Student: The target is a bacterial cupin: MKKPFVIRYKGGEERFNLKDIENQGYKVKFRDFAENILSLSTPGGKLALNTHDDKLEAVTVECYPPKDIEIVVYKGSWGEAKLRNHDTIVIPPNFDHEAENISDLPVSLLISNFIVEQD

The starting binder is a nanobody: QVQLVESGGGLVQAGGSLRLSCAASGFTNTYIQFRWYRQAPGKEREWVAAIFRKGKTEYYADSVKGRFTISRDNAKNTVYLQMNSLKPEDTAVYYCNVLGWISIFHPYDYWGQGTQVTVSA

The two are predicted to dock like this:
């Protein structure tokens, strides 16, 4: 079983590569949806984001002004993961999760949903 | 193909105003984030302002709050930066930046070529 995992930003224009997801054993069929949410505008701000069924979610986080710090934590029954500016968390289908802004800056979440084949 | 074309730069006296435009083409929807950055000679590029479609929220660097206003015209895929009460320290090349999706793949940063703003004392 693959838990949610973080893709660390490596610089440049690209936040993540689809290969980072496929190397974890997912066969991506297509991108179902993409959305940008400014939802964590204050320290301690929370966003209840739930993913069900066959969708894999990749969430890229950014703070304003840009700073290379930890800005978001994702938590669930699976554990937790901290994200720095420009990092992406990948949340496979059927993992509970919530996000919290752990910085003193406004944070945006850039969400991409993919339809995947499961083993 | 994605293109970002900035315009509206120029020479202005301190206390004056300019309105920058950034026309975006090659984007197909409303999920793009527009940002303005600037870079003065010998300095690192710094973020100036951002505008988000969802939440309808604008954010500004402290150095420009109350003087600059970012706005967007979604029908034209164009973002504006209204710069008022300009100061010599606002002198820089101003860059439009878009974080968005053109492909069905993943989020990507796109940059314009920049427009020069010069504020004389």
């Amino acid at each position: 079983m693959k838990k949610p995992f973080v893709i660390r930003y490596k610089g440049g224009e690209e936040r993540f590569n689809l290969k980072d997801i496929e190397n974890q054993g997912y066969k991506v069929k297509f991108r179902d949806f993409a959305e940008n949410i400014l939802s964590l505008s204050t320290p301690g701000g929370k966003l209840a984001l739930n993913t069900h069924d066959d969708k894999l979610e990749a969430v890229t986080v950014e703070c304003y002004p840009p700073k290379d710090i930890e800005i978001v934590v994702y938590k669930g029954s699976w554990g937790e993961a901290k994200l720095r500016n420009h990092d992406t968390i990948v949340i496979p289908p059927n993992f509970d999760h919530e996000a919290e802004n752990i910085s003193d800056l406004p944070v945006s979440l850039l969400i991409s949903n993919f339809i995947v084949e499961q083993d | 193909q994605v293109q970002l074309v900035e315009s509206g730069g120029g020479l202005v006296q301190a206390g004056g105003s300019l309105r920058l435009s950034c026309a975006a083409s090659g984007f197909t929807n409303t999920y793009i984030q527009f940002r303005w950055y600037r870079q003065a000679p010998g300095k690192e590029r710094e973020w100036v302002a951002a505008i988000f479609r969802k939440g309808k929220t604008e954010y500004y660097a402290d150095s420009v709050k109350g003087r600059f206003t970012i706005s967007r015209d979604n029908a034209k895929n164009t973002v504006y930066l209204q710069m008022n009460s300009l100061k010599p320290e606002d002198t820089a090349v101003y860059y439009c930046n878009v974080l968005g999706w053109i492909s069905i793949f993943h989020p990507y940063d796109y940059w314009g070529q920049g427009t020069q703003v010069t504020v004389s004392a």

How does it sit?

Tutor: Every structure and binding effect here is computed rather than measured, and numbering runs sequentially along each chain. The binder's CDR3 lies along target residues E13 to L18 and reaches L110 and S112. CDR2 and framework W47 gather around target Y64, while R35 in CDR1 forms a salt bridge with target E62.

Student: What comes of the binder replacements A50→N, F52→Y and S103→T?

Tutor: A large predicted loss. No reliable pose emerges. Binder A50 and F52 both rested on target Y64, so added polarity may be unwelcome there, though the replacements aren't tested separately.

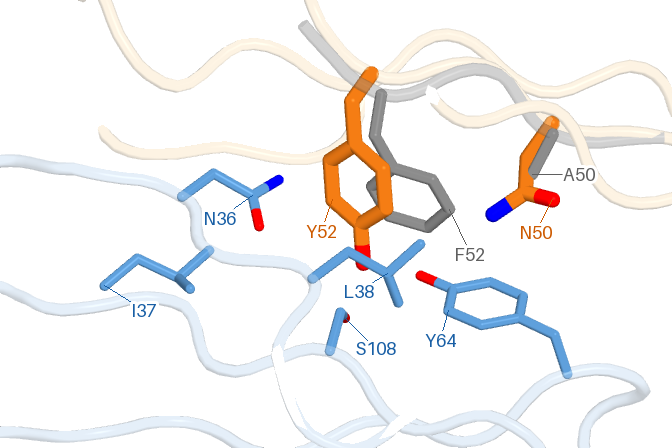
F52→Y and A50→N overlaid on the earlier pose near target Y64 and S108, with old side chains gray, new ones orange and target residues blue. Throughout, dashed lines are the polar contacts of just the one model drawn; the discussion ignores those that don't recur across predictions.

Student: And R35→Y alone?

Tutor: The predicted loss is again large, and the pose uncertain. Tyrosine cannot replace the salt bridge to target E62, which probably outweighs any repulsion between arginine and nearby target R15.

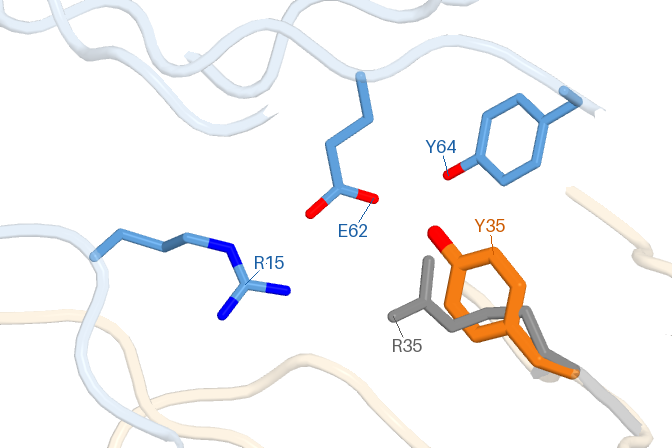
R35→Y overlaid on the earlier pose, beside target R15, E62 and Y64.

Student: What about K54→D in CDR2?

Tutor: It brings a large predicted gain and becomes the best design so far. Neither side chain steadily touches the target, so direct contacts don't explain it. Elsewhere, binder H106 gains a hydrogen bond to target E14, while binder Y31 and W101 lose some packing.

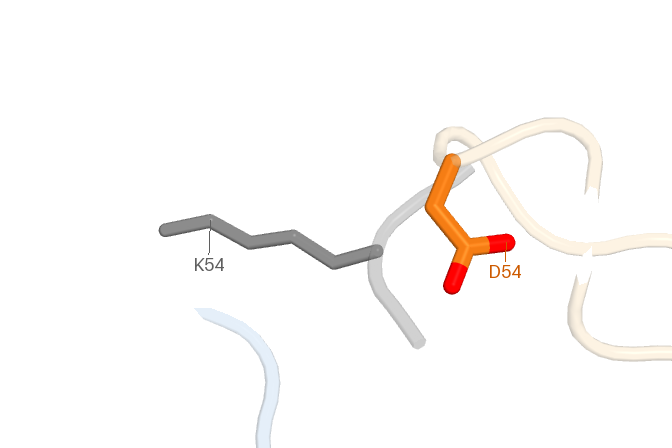
K54→D, with the old binder overlaid on the new pose.

Student: Building on that, I32→F, I104→E, P107→L and Y108→R?

Tutor: A predicted gain, and all four carry forward. Unlike proline, leucine has a backbone NH, and L107 makes backbone hydrogen bonds with target R15 and F16. R108 adds a salt bridge to target E13, the larger F32 spreads onto target F33 to E35 and I111, and E104 meets target F30. None can take sole credit.

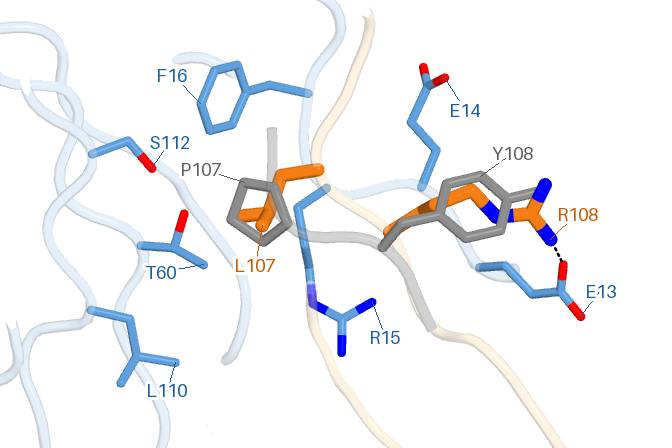
P107→L and Y108→R along target E13 to F16.

Student: Then L107→I?

Tutor: Predicted binding is about level, so leucine stays. Isoleucine keeps the same backbone bonds, which may matter more than side-chain branching. Binder F32 sheds some contacts as others form.

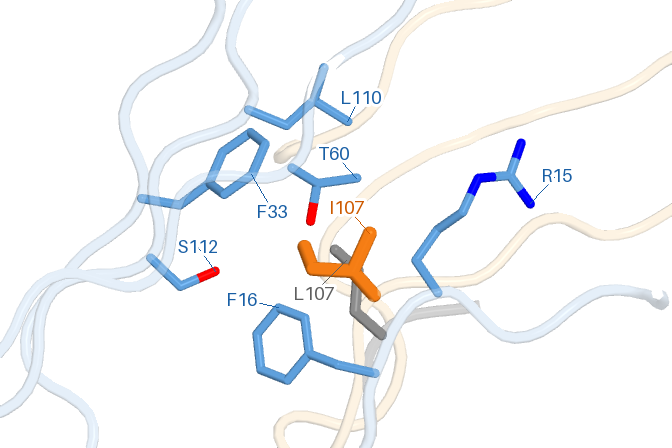
L107→I near target R15, F16 and F33.

Student: How do Q33→I, F52→I and H106→T fare?

Tutor: Together they yield a predicted gain, making this the best design so far. Binder position 33 trades a hydrogen bond to target Y64 for packing against target E62, Y64 and L110, a partly nonpolar patch that plausibly suits isoleucine. The smaller I52 retains only target I37, and T106 hydrogen-bonds to target N17.

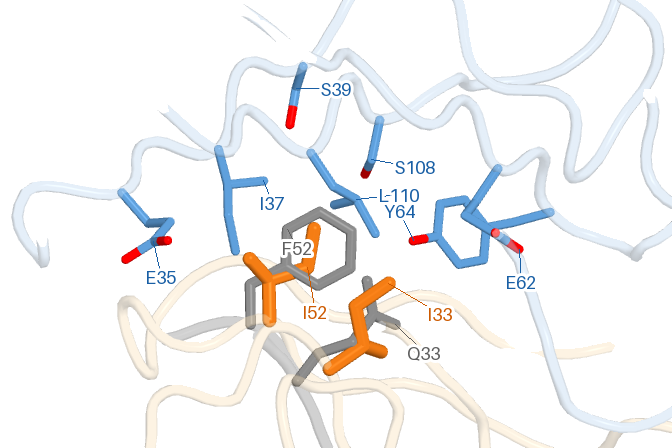
Q33→I and F52→I with target I37, E62, Y64 and L110.

Student: From there, I33→Y, R53→H and Y59→D?

Tutor: This round gives a large predicted loss. Y33 finds a hydrogen bond to target S108 but leaves target E62 and L110. H53 lacks arginine's bond to the backbone of target E35, and the short D59 scarcely reaches target Y64 and P106. Binder F32 also loses its packing.

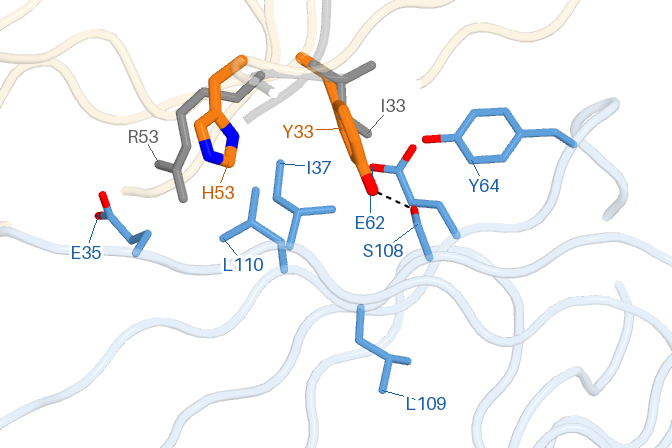
I33→Y and R53→H among target E35, I37, Y64 and S108.

Student: What of F32→M, Y59→W and W101→E?

Tutor: They produce a predicted loss. W59 covers more surface, but M32 only grazes target I37. Binder W101 lay against target F16, R31, S112 and F114, whereas glutamate finds no stable partner in that partly aromatic site.

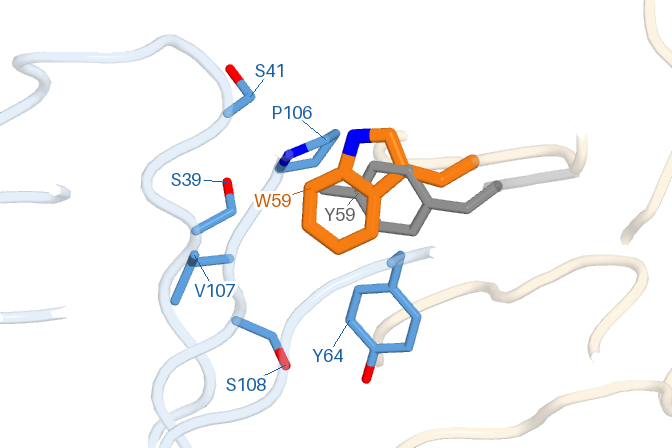
Y59→W beside target S39, Y64, P106 and S108.

Student: And T30→D, F32→L and L99→N?

Tutor: The prediction is a loss. L32 gives up most of phenylalanine's packing, and polar N99 merely brushes target L110, where leucine packed against target R15, E62 and L110. New hydrogen bonds elsewhere apparently don't compensate.

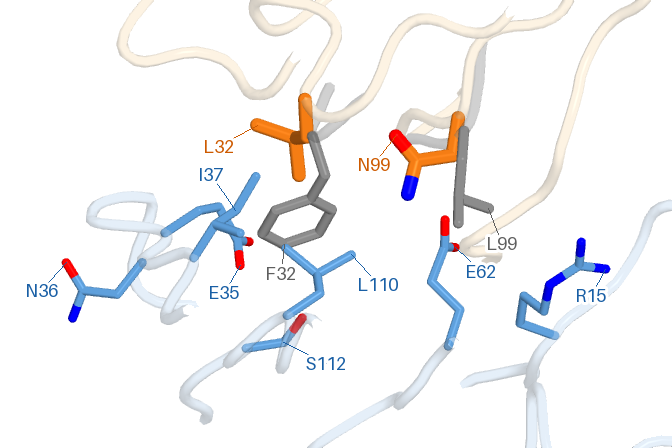
F32→L and L99→N near target R15, I37, E62 and L110.

Student: What happens with N29→P, Y59→F and L107→Y?

Tutor: A loss is predicted. The contacts at the replaced positions are unchanged and offer no explanation. Binder F32 does come away from target E35, I37 and L110, so the cost may be indirect.

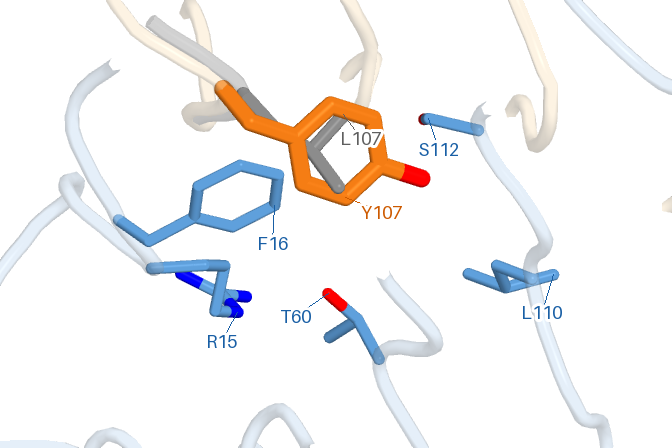
L107→Y with target R15, F16 and T60.

Student: How about T30→P, F32→Y and T106→L?

Tutor: Here the predicted loss is large. Y32 keeps only a faint touch on target I37, and L106 has no hydroxyl to bond with target N17. Proline may also constrain CDR1, but the effects can't be separated.

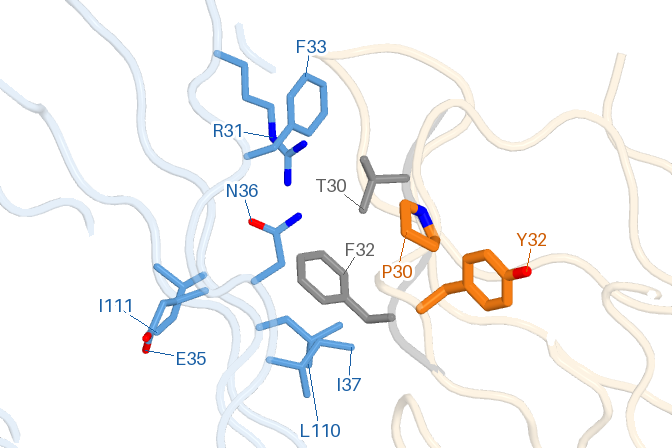
F32→Y and T30→P near target F33, E35, I37 and L110.

Student: And F32→M, L99→I and F105→N?

Tutor: That combination shows a predicted loss. M32 hardly engages, and I99 no longer reaches target R15. N105 preserves the backbone bond to target L18, suggesting the cost lies with the other replacements.

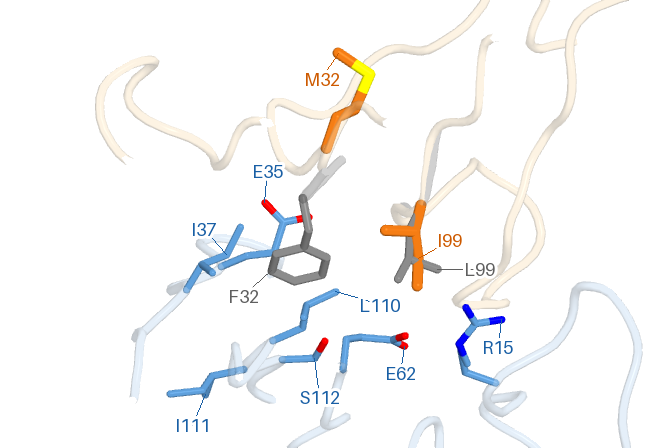
F32→M and L99→I with target R15, I37, E62 and L110.

Student: What do Y59→H, W101→Q, R108→K and D109→S do?

Tutor: They lead to a predicted loss. Of tryptophan's partners, Q101 retains only target R31. K108, though still positive, loses the salt bridge to target E13, and neutral S109 loses the one to target R15.

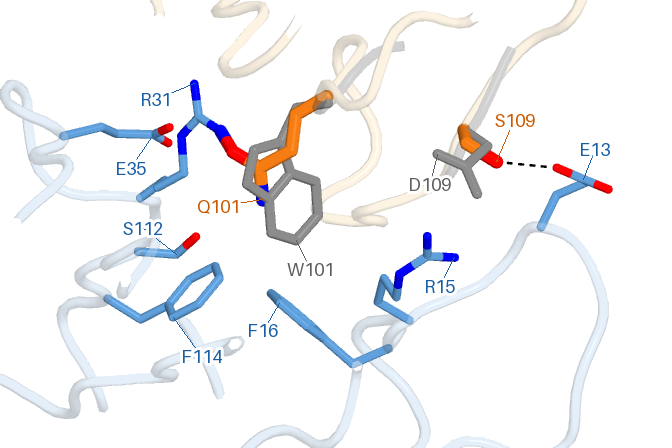
W101→Q and D109→S near target E13, R15, R31 and F114.

Student: What about F32→Y, Y59→T and L99→G?

Tutor: A large predicted loss follows. Packing thins at each position: Y32 just skims target I37, T59 loses target P106, and G99 has no side chain to fill leucine's space.

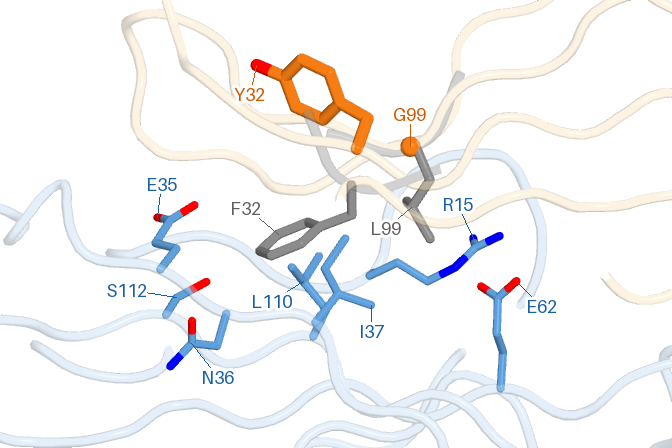
F32→Y and L99→G among target R15, I37, E62 and L110.

Student: And I33→L by itself?

Tutor: Essentially no predicted change, so isoleucine remains. Leucine keeps only target L110, while binder Y59 gains a hydrogen bond to target S39. Either aliphatic shape seems acceptable.

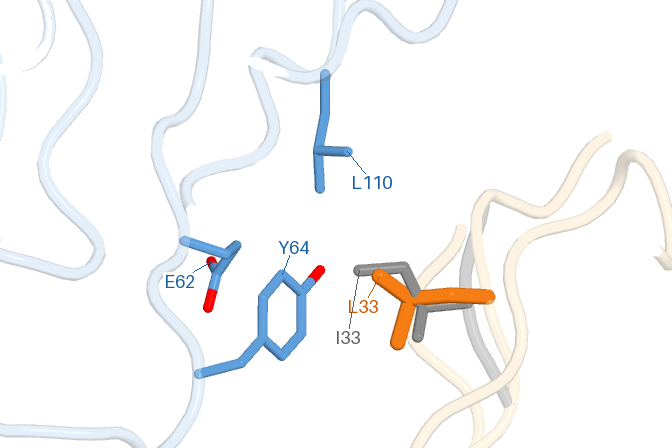
I33→L beside target E62, Y64 and L110.

Student: How does the round with I52→L, Y59→Q and F105→Q go?

Tutor: It comes out as a predicted loss. The new residues keep their predecessors' partners, so the cause may lie elsewhere: binder F32, I33 and W101 lose contact with target I37, Y64 and R31, respectively.

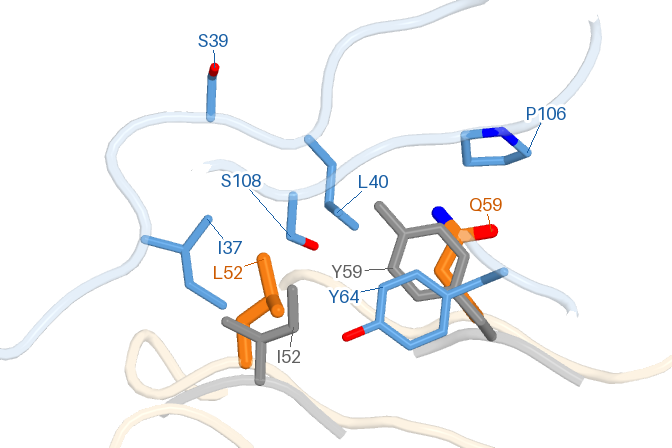
Y59→Q and I52→L near target I37, L40, Y64 and P106.

Student: Which design is best overall?

Tutor: The one carrying I32→F, Q33→I, F52→I, K54→D, I104→E, H106→T, P107→L and Y108→R. It shows a large predicted gain over the start, with a confidently modelled interface. Its sequence is: QVQLVESGGGLVQAGGSLRLSCAASGFTNTYFIFRWYRQAPGKEREWVAAIIRDGKTEYYADSVKGRFTISRDNAKNTVYLQMNSLKPEDTAVYYCNVLGWISEFTLRDYWGQGTQVTVSA

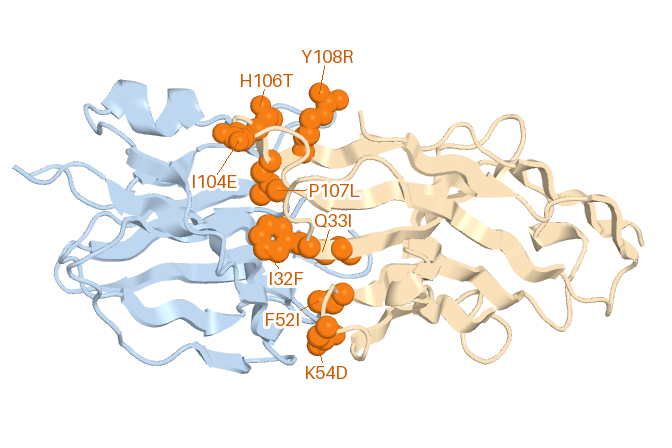
The final complex, with the target pale blue, the binder pale orange and side chains that differ from the start as orange spheres.

Student: So what does this target want from a binder?

Tutor: The predictions favor a CDR3 whose backbone, at positions 105, 107 and 109, pairs with the target stretch from E13 to L18. Leucine or isoleucine serves at 107. Complementary charges accompany that pairing: binder R108 with target E13, binder D109 with target R15, and binder R35 with target E62. Aspartate is also favored over lysine at binder position 54, for reasons the contacts leave open.

They also favor nonpolar cover. Binder F32, L99 and an aliphatic residue at 33 surround target L110, binder W47, A50 and Y59 enclose target Y64, and binder W101 lies against target F16 and F114.

They argue against tyrosine at binder position 35, against trading away F32 or Y59, and against small or polar residues at 99 and 101. Only the first of those warnings rests on an isolated replacement; the others are inferred from combinations.